The target was a bacterial N-acetyltransferase of the RimJ/RimL family. Its site combined exposed arginines, acidic side chains and an aromatic patch on the β-strands.

Target sequence: MIEIKLITPDEVEAYWQLRLEALQDSPEAFGATYEDSVVTPLETVRGRIQLRDDNFILGAYTEEGELVGMVGFRREDGTKVRHKGFIWGMFVSARARQQGVGRKMLQRLLERVDGVEGLDQVTLMVVTSNEQARKLYLSLGFEVFGLERHALKYKGVYYDEELMVYWLNRR

Starting 78-residue minibinder: RVLSQAEYAELARQGRLRPEDVERARGRFTDGELIEMAEDYAAARGVRFASAFVRKIVHVHGDWTNLEILLQVVELLQ

Here is the predicted structure of the unmutated complex.
């Protein structure tokens, strides 16, 4: 049984281990690199973990308490853009069995942010070659609104990214 | 020494914040205030920084706090 809950600063070590695992496992899926990230002091990483309704990280935990998945959400800060927020850092460890962990985390995230006053939309970026993630986002109601050609370049290879949006059910 | 919030805002608008000033700001400002300082500092240095860039920065550099973003803007443009 997988439990979805907020990652807290007290869990920074487990969080960072999972984050670094993601960057090594699927470097083409993220803009950040393992090489730049691995040297970040743990105290700095602890300061990045926020516990606000509009800025947080969800974790997926096994019955044994092991962190095996994550997804971050962050509301945009500018006066004209506070109706928007974005998803980042979506990852599920290979050791977590195919049990819909990614879907569970995203459903919980969307439920949580639906309650955030004044928030109208959630966006994300996904590398076009990541068809499984793309299909998951589409199945949850995200829609493509743009394409950024050559969004990432890593080790001489270019990656395009789709921009996707989820419209929160507001009137 | 400890600068007031008004002094930080004025230094940002003048393009005169230093990296050590930013480090001393930890815990003292909202995310919106930090991004506004980054925008003002960049503008004073003739460079456009838009709050919409935060999404791309997080995507490319990781989950940097807005304090980390402000520090980087000041370090790069001083």
């Amino acid at each position: 049984m997988i439990e979805i809950k907020l990652i807290t600063p007290d869990e920074v070590e487990a969080y960072w281990q999972l984050r670094l695992e993601a960057l090594q496992d699927s470097p083409e899926a993220f803009g950040a690199t393992y090489e730049d990230s691995v040297v970040t002091p743990l105290e700095t990483v602890r300061g990045r973990i926020q516990l606000r309704d509009d800025n947080f990280i969800l974790g997926a935990y096994t019955e044994e308490g092991e962190l095996v998945g994550m997804v971050g959400f962050r509301r945009e800060d500018g006066t004209k853009v506070r109706h928007k927020g974005f998803i980042w850092g979506m990852f599920v460890s290979a050791r977590a069995r195919q049990q819909g962990v990614g879907r569970k985390m995203l459903q919980r995230l969307l439920e949580r942010v639906d309650g955030v006053e004044g928030l109208d939309q959630v966006t994300l970026m996904v590398v076009t070659s990541n068809e499984q993630a793309r299909k998951l986002y589409l199945s949850l109601g995200f829609e493509v609104f743009g394409l950024e050609r050559h969004a990432l370049k890593y080790k001489g290879v270019y990656y395009d990214e789709e921009l996707m949006v989820y419209w929160l059910n507001r009137r | 020494r400890v600068l007031s919030q008004a002094e930080y805002a004025e230094l940002a608008r003048q393009g005169r914040l230093r990296p050590e000033d930013v480090e001393r700001a930890r815990g003292r400002f909202t995310d919106g205030e930090l991004i506004e300082m980054a925008e003002d500092y960049a503008a004073a240095r003739g460079v456009r920084f838009a709050s919409a860039f935060v999404r791309k920065i997080v995507h490319v550099h990781g989950d940097w706090t807005n304090l980390e973003i402000l520090l980087q803007v000041v370090e790069l443009l001083q």

All structures and effects here came from a prediction model, so real binding may differ. Each step mutated the baseline, meaning the best design up to that point.

## Step 1: H59L and D63S

The binder's His59, in helix 4, hydrogen-bonded to the target's Glu161 and rested on Met125. Its loop residue Asp63 engaged the target's Tyr15, Arg48 and Trp88. For H59L with D63S, the predicted binding verdict was strongly unfavorable. No reliable pose emerged, perhaps because two polar anchors went at once.

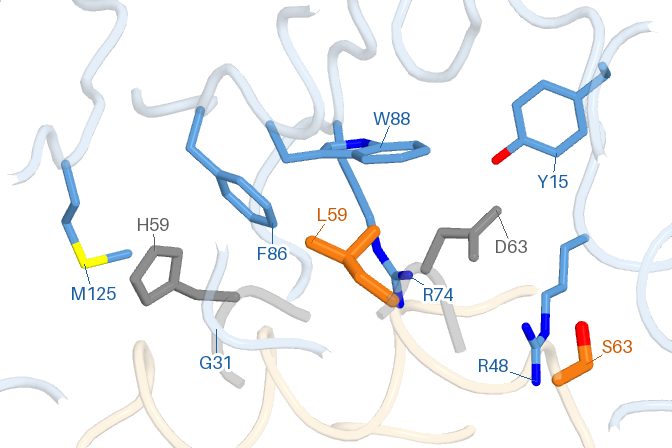
H59L and D63S near the target's Arg48, Trp88 and Met125, with old side chains gray, new ones orange and target residues blue. Here and below, any dashes link polar atoms that lie close in one sampled model; the text goes by what most predictions agree on, which may be fewer bonds.

## Step 2: N66H and E68A

In binder helix 5, Asn66 hydrogen-bonded to the target's Arg74 and Asp77, while Glu68 formed a salt bridge with its Arg48. With N66H and E68A applied, predicted binding dropped sharply. The model could not place the binder confidently. Alanine cannot form that bridge, and histidine may have fitted the amide's space poorly.

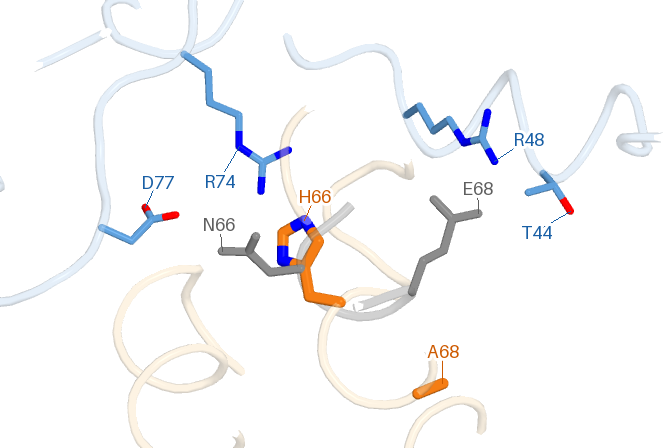
N66H and E68A beside the target's Arg48, Arg74 and Asp77.

## Step 3: T65I and N66D

The binder's loop residue Thr65 lay against the target's Arg48, and Asn66 linked the target's Arg74 and Asp77. The model suggested that T65I with N66D left affinity far lower. The pose was uncertain. Aspartate lacks asparagine's hydrogen-bond donor and might repel Asp77, though the isoleucine could also have contributed.

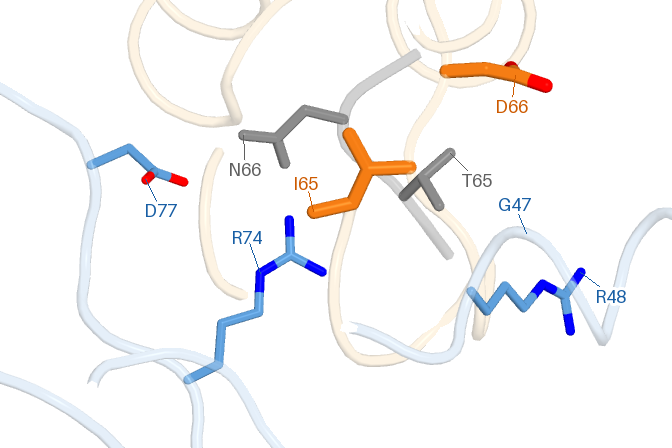
T65I and N66D with the target's Arg48, Arg74 and Asp77.

## Step 4: K56R and W64D

Lys56 in binder helix 4 paired with the target's Glu148, and the backbone of loop residue Trp64 bonded to the target's Arg74. The computed verdict on K56R plus W64D was heavily unfavorable, with no dependable pose. Since arginine kept the charge, I would sooner suspect the loss of tryptophan's bulk.

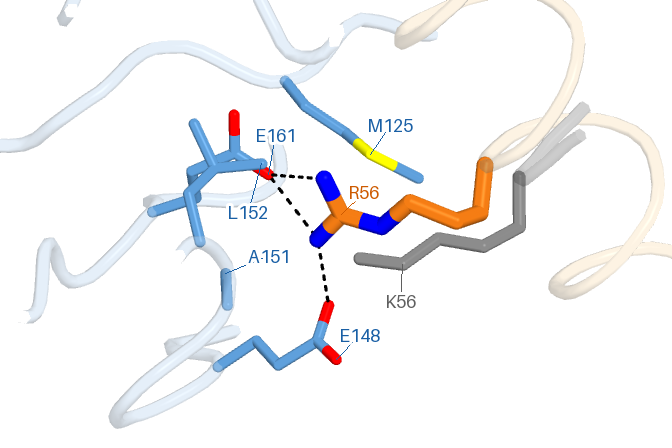
K56R near the target's Glu148 and Glu161.

## Step 5: D31K and R55H

Asp31 in binder helix 3 bridged to the target's Arg52 but sat near its like-charged Asp77. Arg55 in helix 4 paired with the target's Glu76, lay near Lys84 and covered Phe86 and Met125. With D31K and R55H applied, predicted binding was greatly enhanced, and both entered the baseline.

Lys31 hydrogen-bonded to the target's Gln50 and leaned on Asp77, though close to the positive Arg52. His55 only grazed the target's Glu76, while the binder's His59 traded Glu161 for Glu76 and settled on Phe86. That rearrangement may have helped, but with two salt bridges lost, the contacts did not really explain the gain.

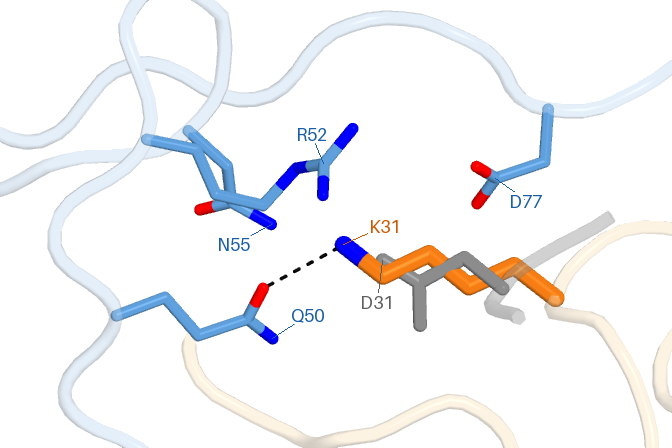
D31K among the target's Gln50, Arg52 and Asp77.

## Step 6: H59I and W64S

The binder's His59 now bonded to the target's Glu76 and touched Phe86 and Met125, while Trp64 contacted the target's Arg48 and Arg74. The model put affinity much lower after H59I and W64S, and found no convincing pose. Isoleucine cannot keep histidine's side-chain hydrogen bond, and serine offers little packing surface, so either could have been responsible.

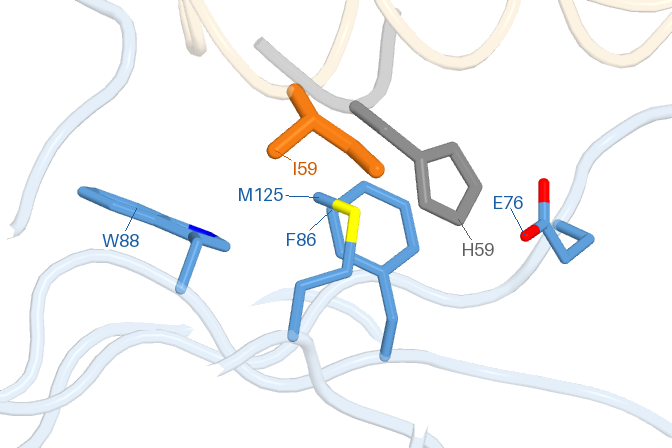
H59I by the target's Glu76, Phe86 and Met125.

## Step 7: N66S and I69F

In binder helix 5, Asn66 still linked the target's Arg74 and Asp77, and Ile69 just brushed Arg74. Looking at N66S with I69F, the predicted verdict was very unfavorable. The placement was unreliable. Serine may have been too short to reach both partners, or phenylalanine too bulky.

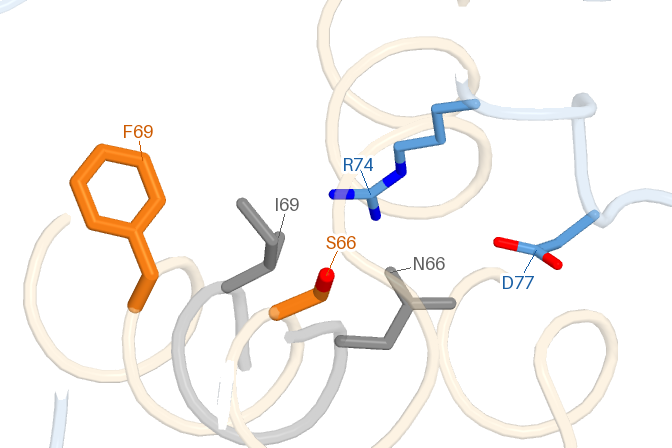
N66S and I69F next to the target's Arg74 and Asp77.

## Step 8: K31R and E68D

The binder's Lys31 touched the target's Gln50 and Asp77, and Glu68 both packed against and paired with the target's Arg48. With K31R and E68D in place, binding was expected to be much weaker. Arg31 bridged to Asp77 but lost Gln50 and pressed against the target's positive Arg52. Asp68 kept the salt bridge without the packing. Charge crowding or shorter reach could have explained the drop.

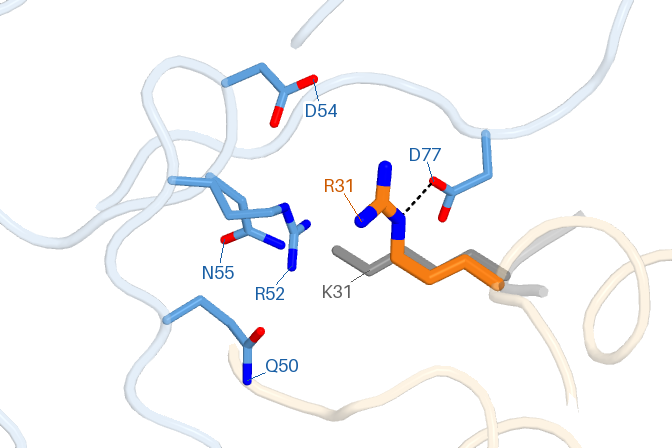
K31R between the target's Arg52 and Asp77.

## Step 9: K31R and N66L

The binder's Lys31 and Asn66 both contacted the target's Asp77, with Asn66 also bonding to Arg74. The model suggested that K31R with N66L left affinity far below the baseline. No trustworthy pose remained. Arg31 had allowed one in step 8, which cast suspicion on leucine, a side chain unable to hydrogen-bond.

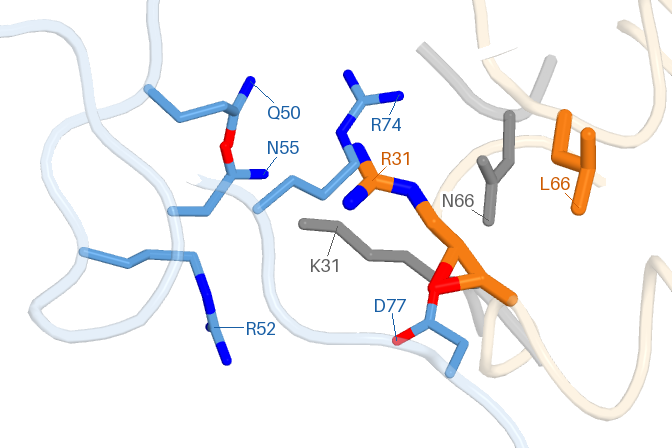
K31R and N66L around the target's Arg52, Arg74 and Asp77.

## Step 10: H55N and G62V

The binder's His55 scarcely reached the target's Glu76, whereas loop residue Gly62 made backbone hydrogen bonds to the target's Arg74 and Trp88. The modelled verdict for H55N and G62V was decidedly unfavorable, and the pose was unresolved. Branched valine may have disturbed a loop shape that glycine adopts easily.

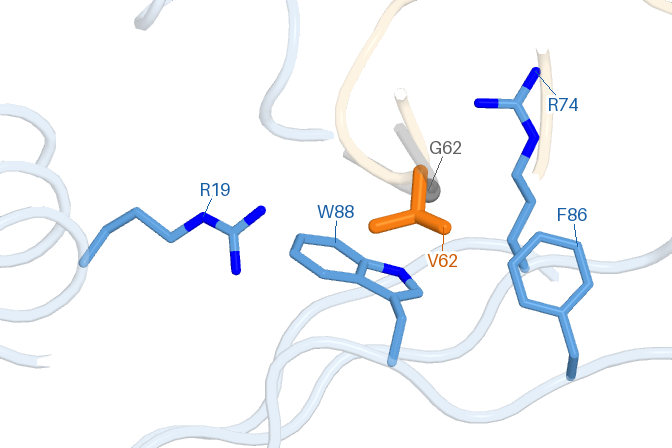
G62V near the target's Arg74, Phe86 and Trp88.

## Step 11: D63I and E68I

The binder's Asp63 now bridged to the target's Arg19 and Arg48 and rested on Trp88, while Glu68 also paired with Arg48. With D63I and E68I applied, predicted binding fell steeply. No pose was credible, probably because both acids facing these arginines had become hydrocarbon.

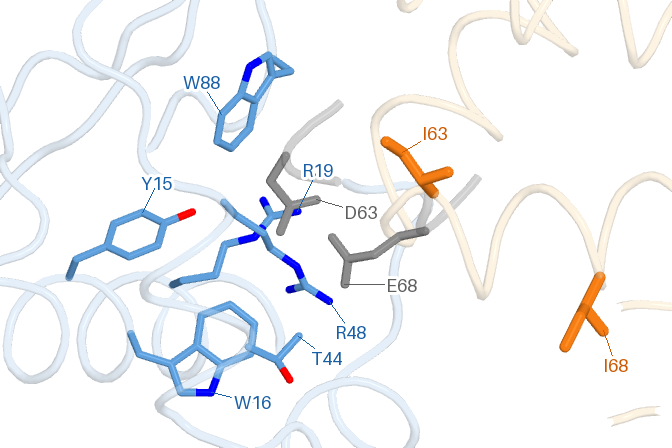
D63I and E68I facing the target's Arg19, Arg48 and Trp88.

## Step 12: K31H and D63Q

The binder's Lys31 bonded to the target's Gln50, and Asp63 held the target's Arg19 and Arg48. The model indicated far lower affinity with K31H and D63Q. His31 hydrogen-bonded to Arg52 instead. Gln63 kept a hydrogen bond to Arg19 but neither salt bridge, and the binder's Gly62 lost its bond to the target's Trp88. The missing charge seemed the likeliest cause, though it was not tested alone.

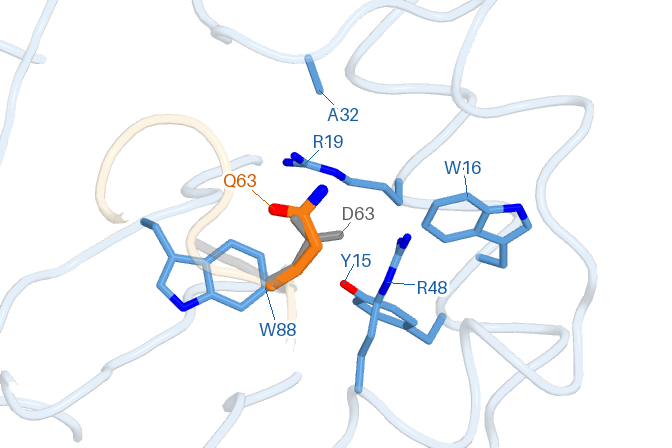
D63Q with the target's Arg19, Arg48 and Trp88.

## Step 13: K31Y and G62Q

The binder's Lys31 lay by the target's Gln50 and Asp77, and Gly62 bonded to the target's Arg74 and Trp88. For K31Y with G62Q, the predicted verdict was strongly unfavorable. Tyr31 retained both partners. Gln62 added packing on the target's Phe86 and Trp88 but lost the backbone bond to Trp88, suggesting that a side chain here might unseat the loop.

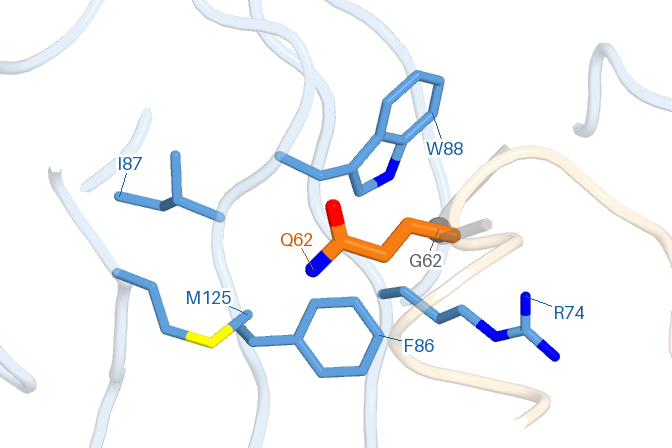
G62Q against the target's Arg74, Phe86 and Trp88.

## Step 14: H55R and V60R

In binder helix 4, His55 made slight contact with the target's Glu76, and Val60 rested on the target's Gly31. With H55R and V60R applied, predicted binding was enhanced, and both were carried forward.

Arg55 regained its salt bridge to Glu76. Arg60 reached the target's Glu148 and Glu161, hydrogen-bonded to the Ala151 backbone and lay along Met125 and Leu152. A long, positive side chain plausibly suited that mix of acids and hydrophobic surface, although the two mutations' contributions could not be separated.

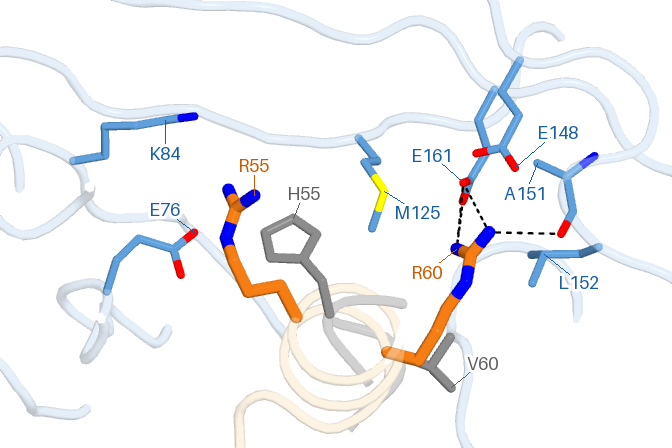
V60R and H55R near the target's Glu76, Glu148, Leu152 and Glu161.

## Step 15: W64D and I69V

The binder's Trp64 lay on the target's Arg48 with its backbone bonded to Arg74, which Ile69 had only skimmed. The model suggested that W64D with I69V left affinity much lower, without a clear pose. Every variant lacking Trp64 had gone this way, hinting that the ring supported the loop or its fit against Arg48.

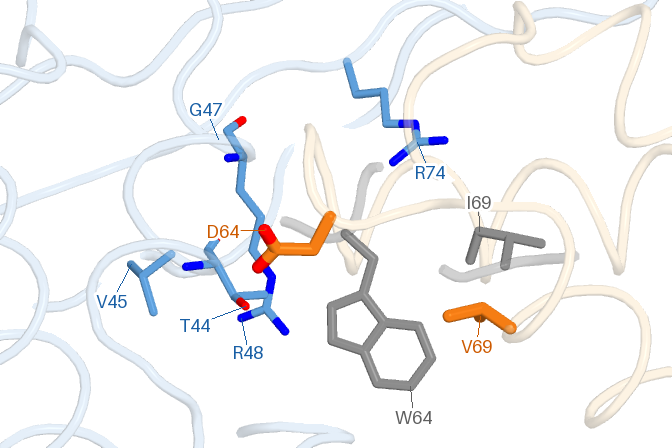
W64D and I69V beside the target's Arg48 and Arg74.

## Step 16: Q5N and K31D

Gln5 in binder helix 1 had no lasting target contact. Lys31 by now paired with the target's Asp77, while remaining near Arg52. Looking at Q5N with K31D, the predicted verdict was favorable, and both joined the baseline.

Asn5 also stayed clear of the target. Asp31 restored the bridge to Arg52 and again sat near Asp77. One mixed charge environment had replaced another, so the contacts left the gain unexplained.

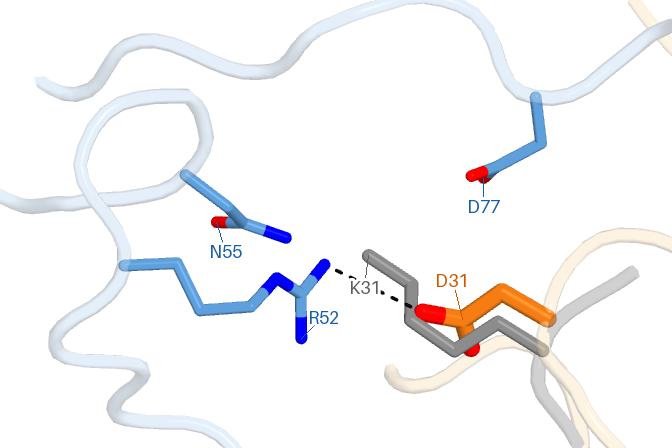
K31D between the target's Arg52 and Asp77.

## The resulting design

The step 16 design was the best overall: RVLSNAEYAELARQGRLRPEDVERARGRFTDGELIEMAEDYAAARGVRFASAFVRKIVHRHGDWTNLEILLQVVELLQ

Its modelled interface was confident, and its predicted binding was far better than the start's. With positions 31 and 55 restored, only Q5N and V60R distinguished the two. Arg60 was the more plausible contributor, since it alone touched the target, but it was never tested singly.

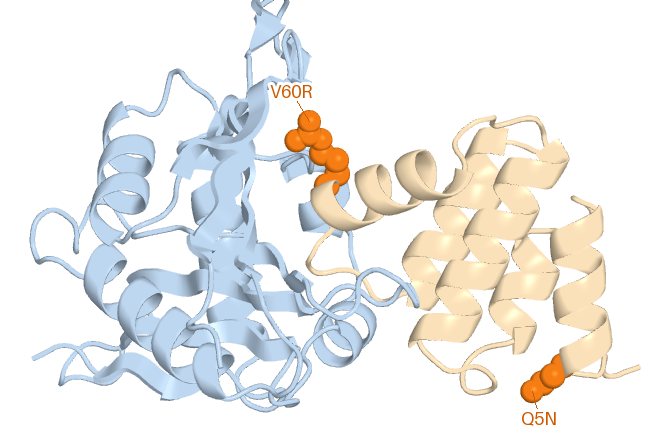
The final complex, with the target pale blue, the binder pale orange and side chains differing from the start as orange spheres.

## What the predictions favored

In helix 4, the predictions favored positive side chains at binder positions 55, 56 and 60, facing the target's Glu76, Glu148 and Glu161 respectively. The binder's Val58 and His59 covered the target's Phe86, with the histidine also bonding to Glu76.

In the loop and helix 5, they favored glycine at 62, tryptophan at 64 and threonine at 65, with the acids Asp63 and Glu68 facing the target's Arg48 and Asp63 also reaching Arg19. The amide of the binder's Asn66 suited the oppositely charged target pair Arg74 and Asp77. Binder position 31 was ambiguous, as both lysine and aspartate appeared in improved designs.

Mutations always came in pairs, so individual blame remained an inference. Still, the predictions argued against neutralizing the two acids, adding a side chain at 62, making 59 aliphatic, or replacing Trp64 or Asn66.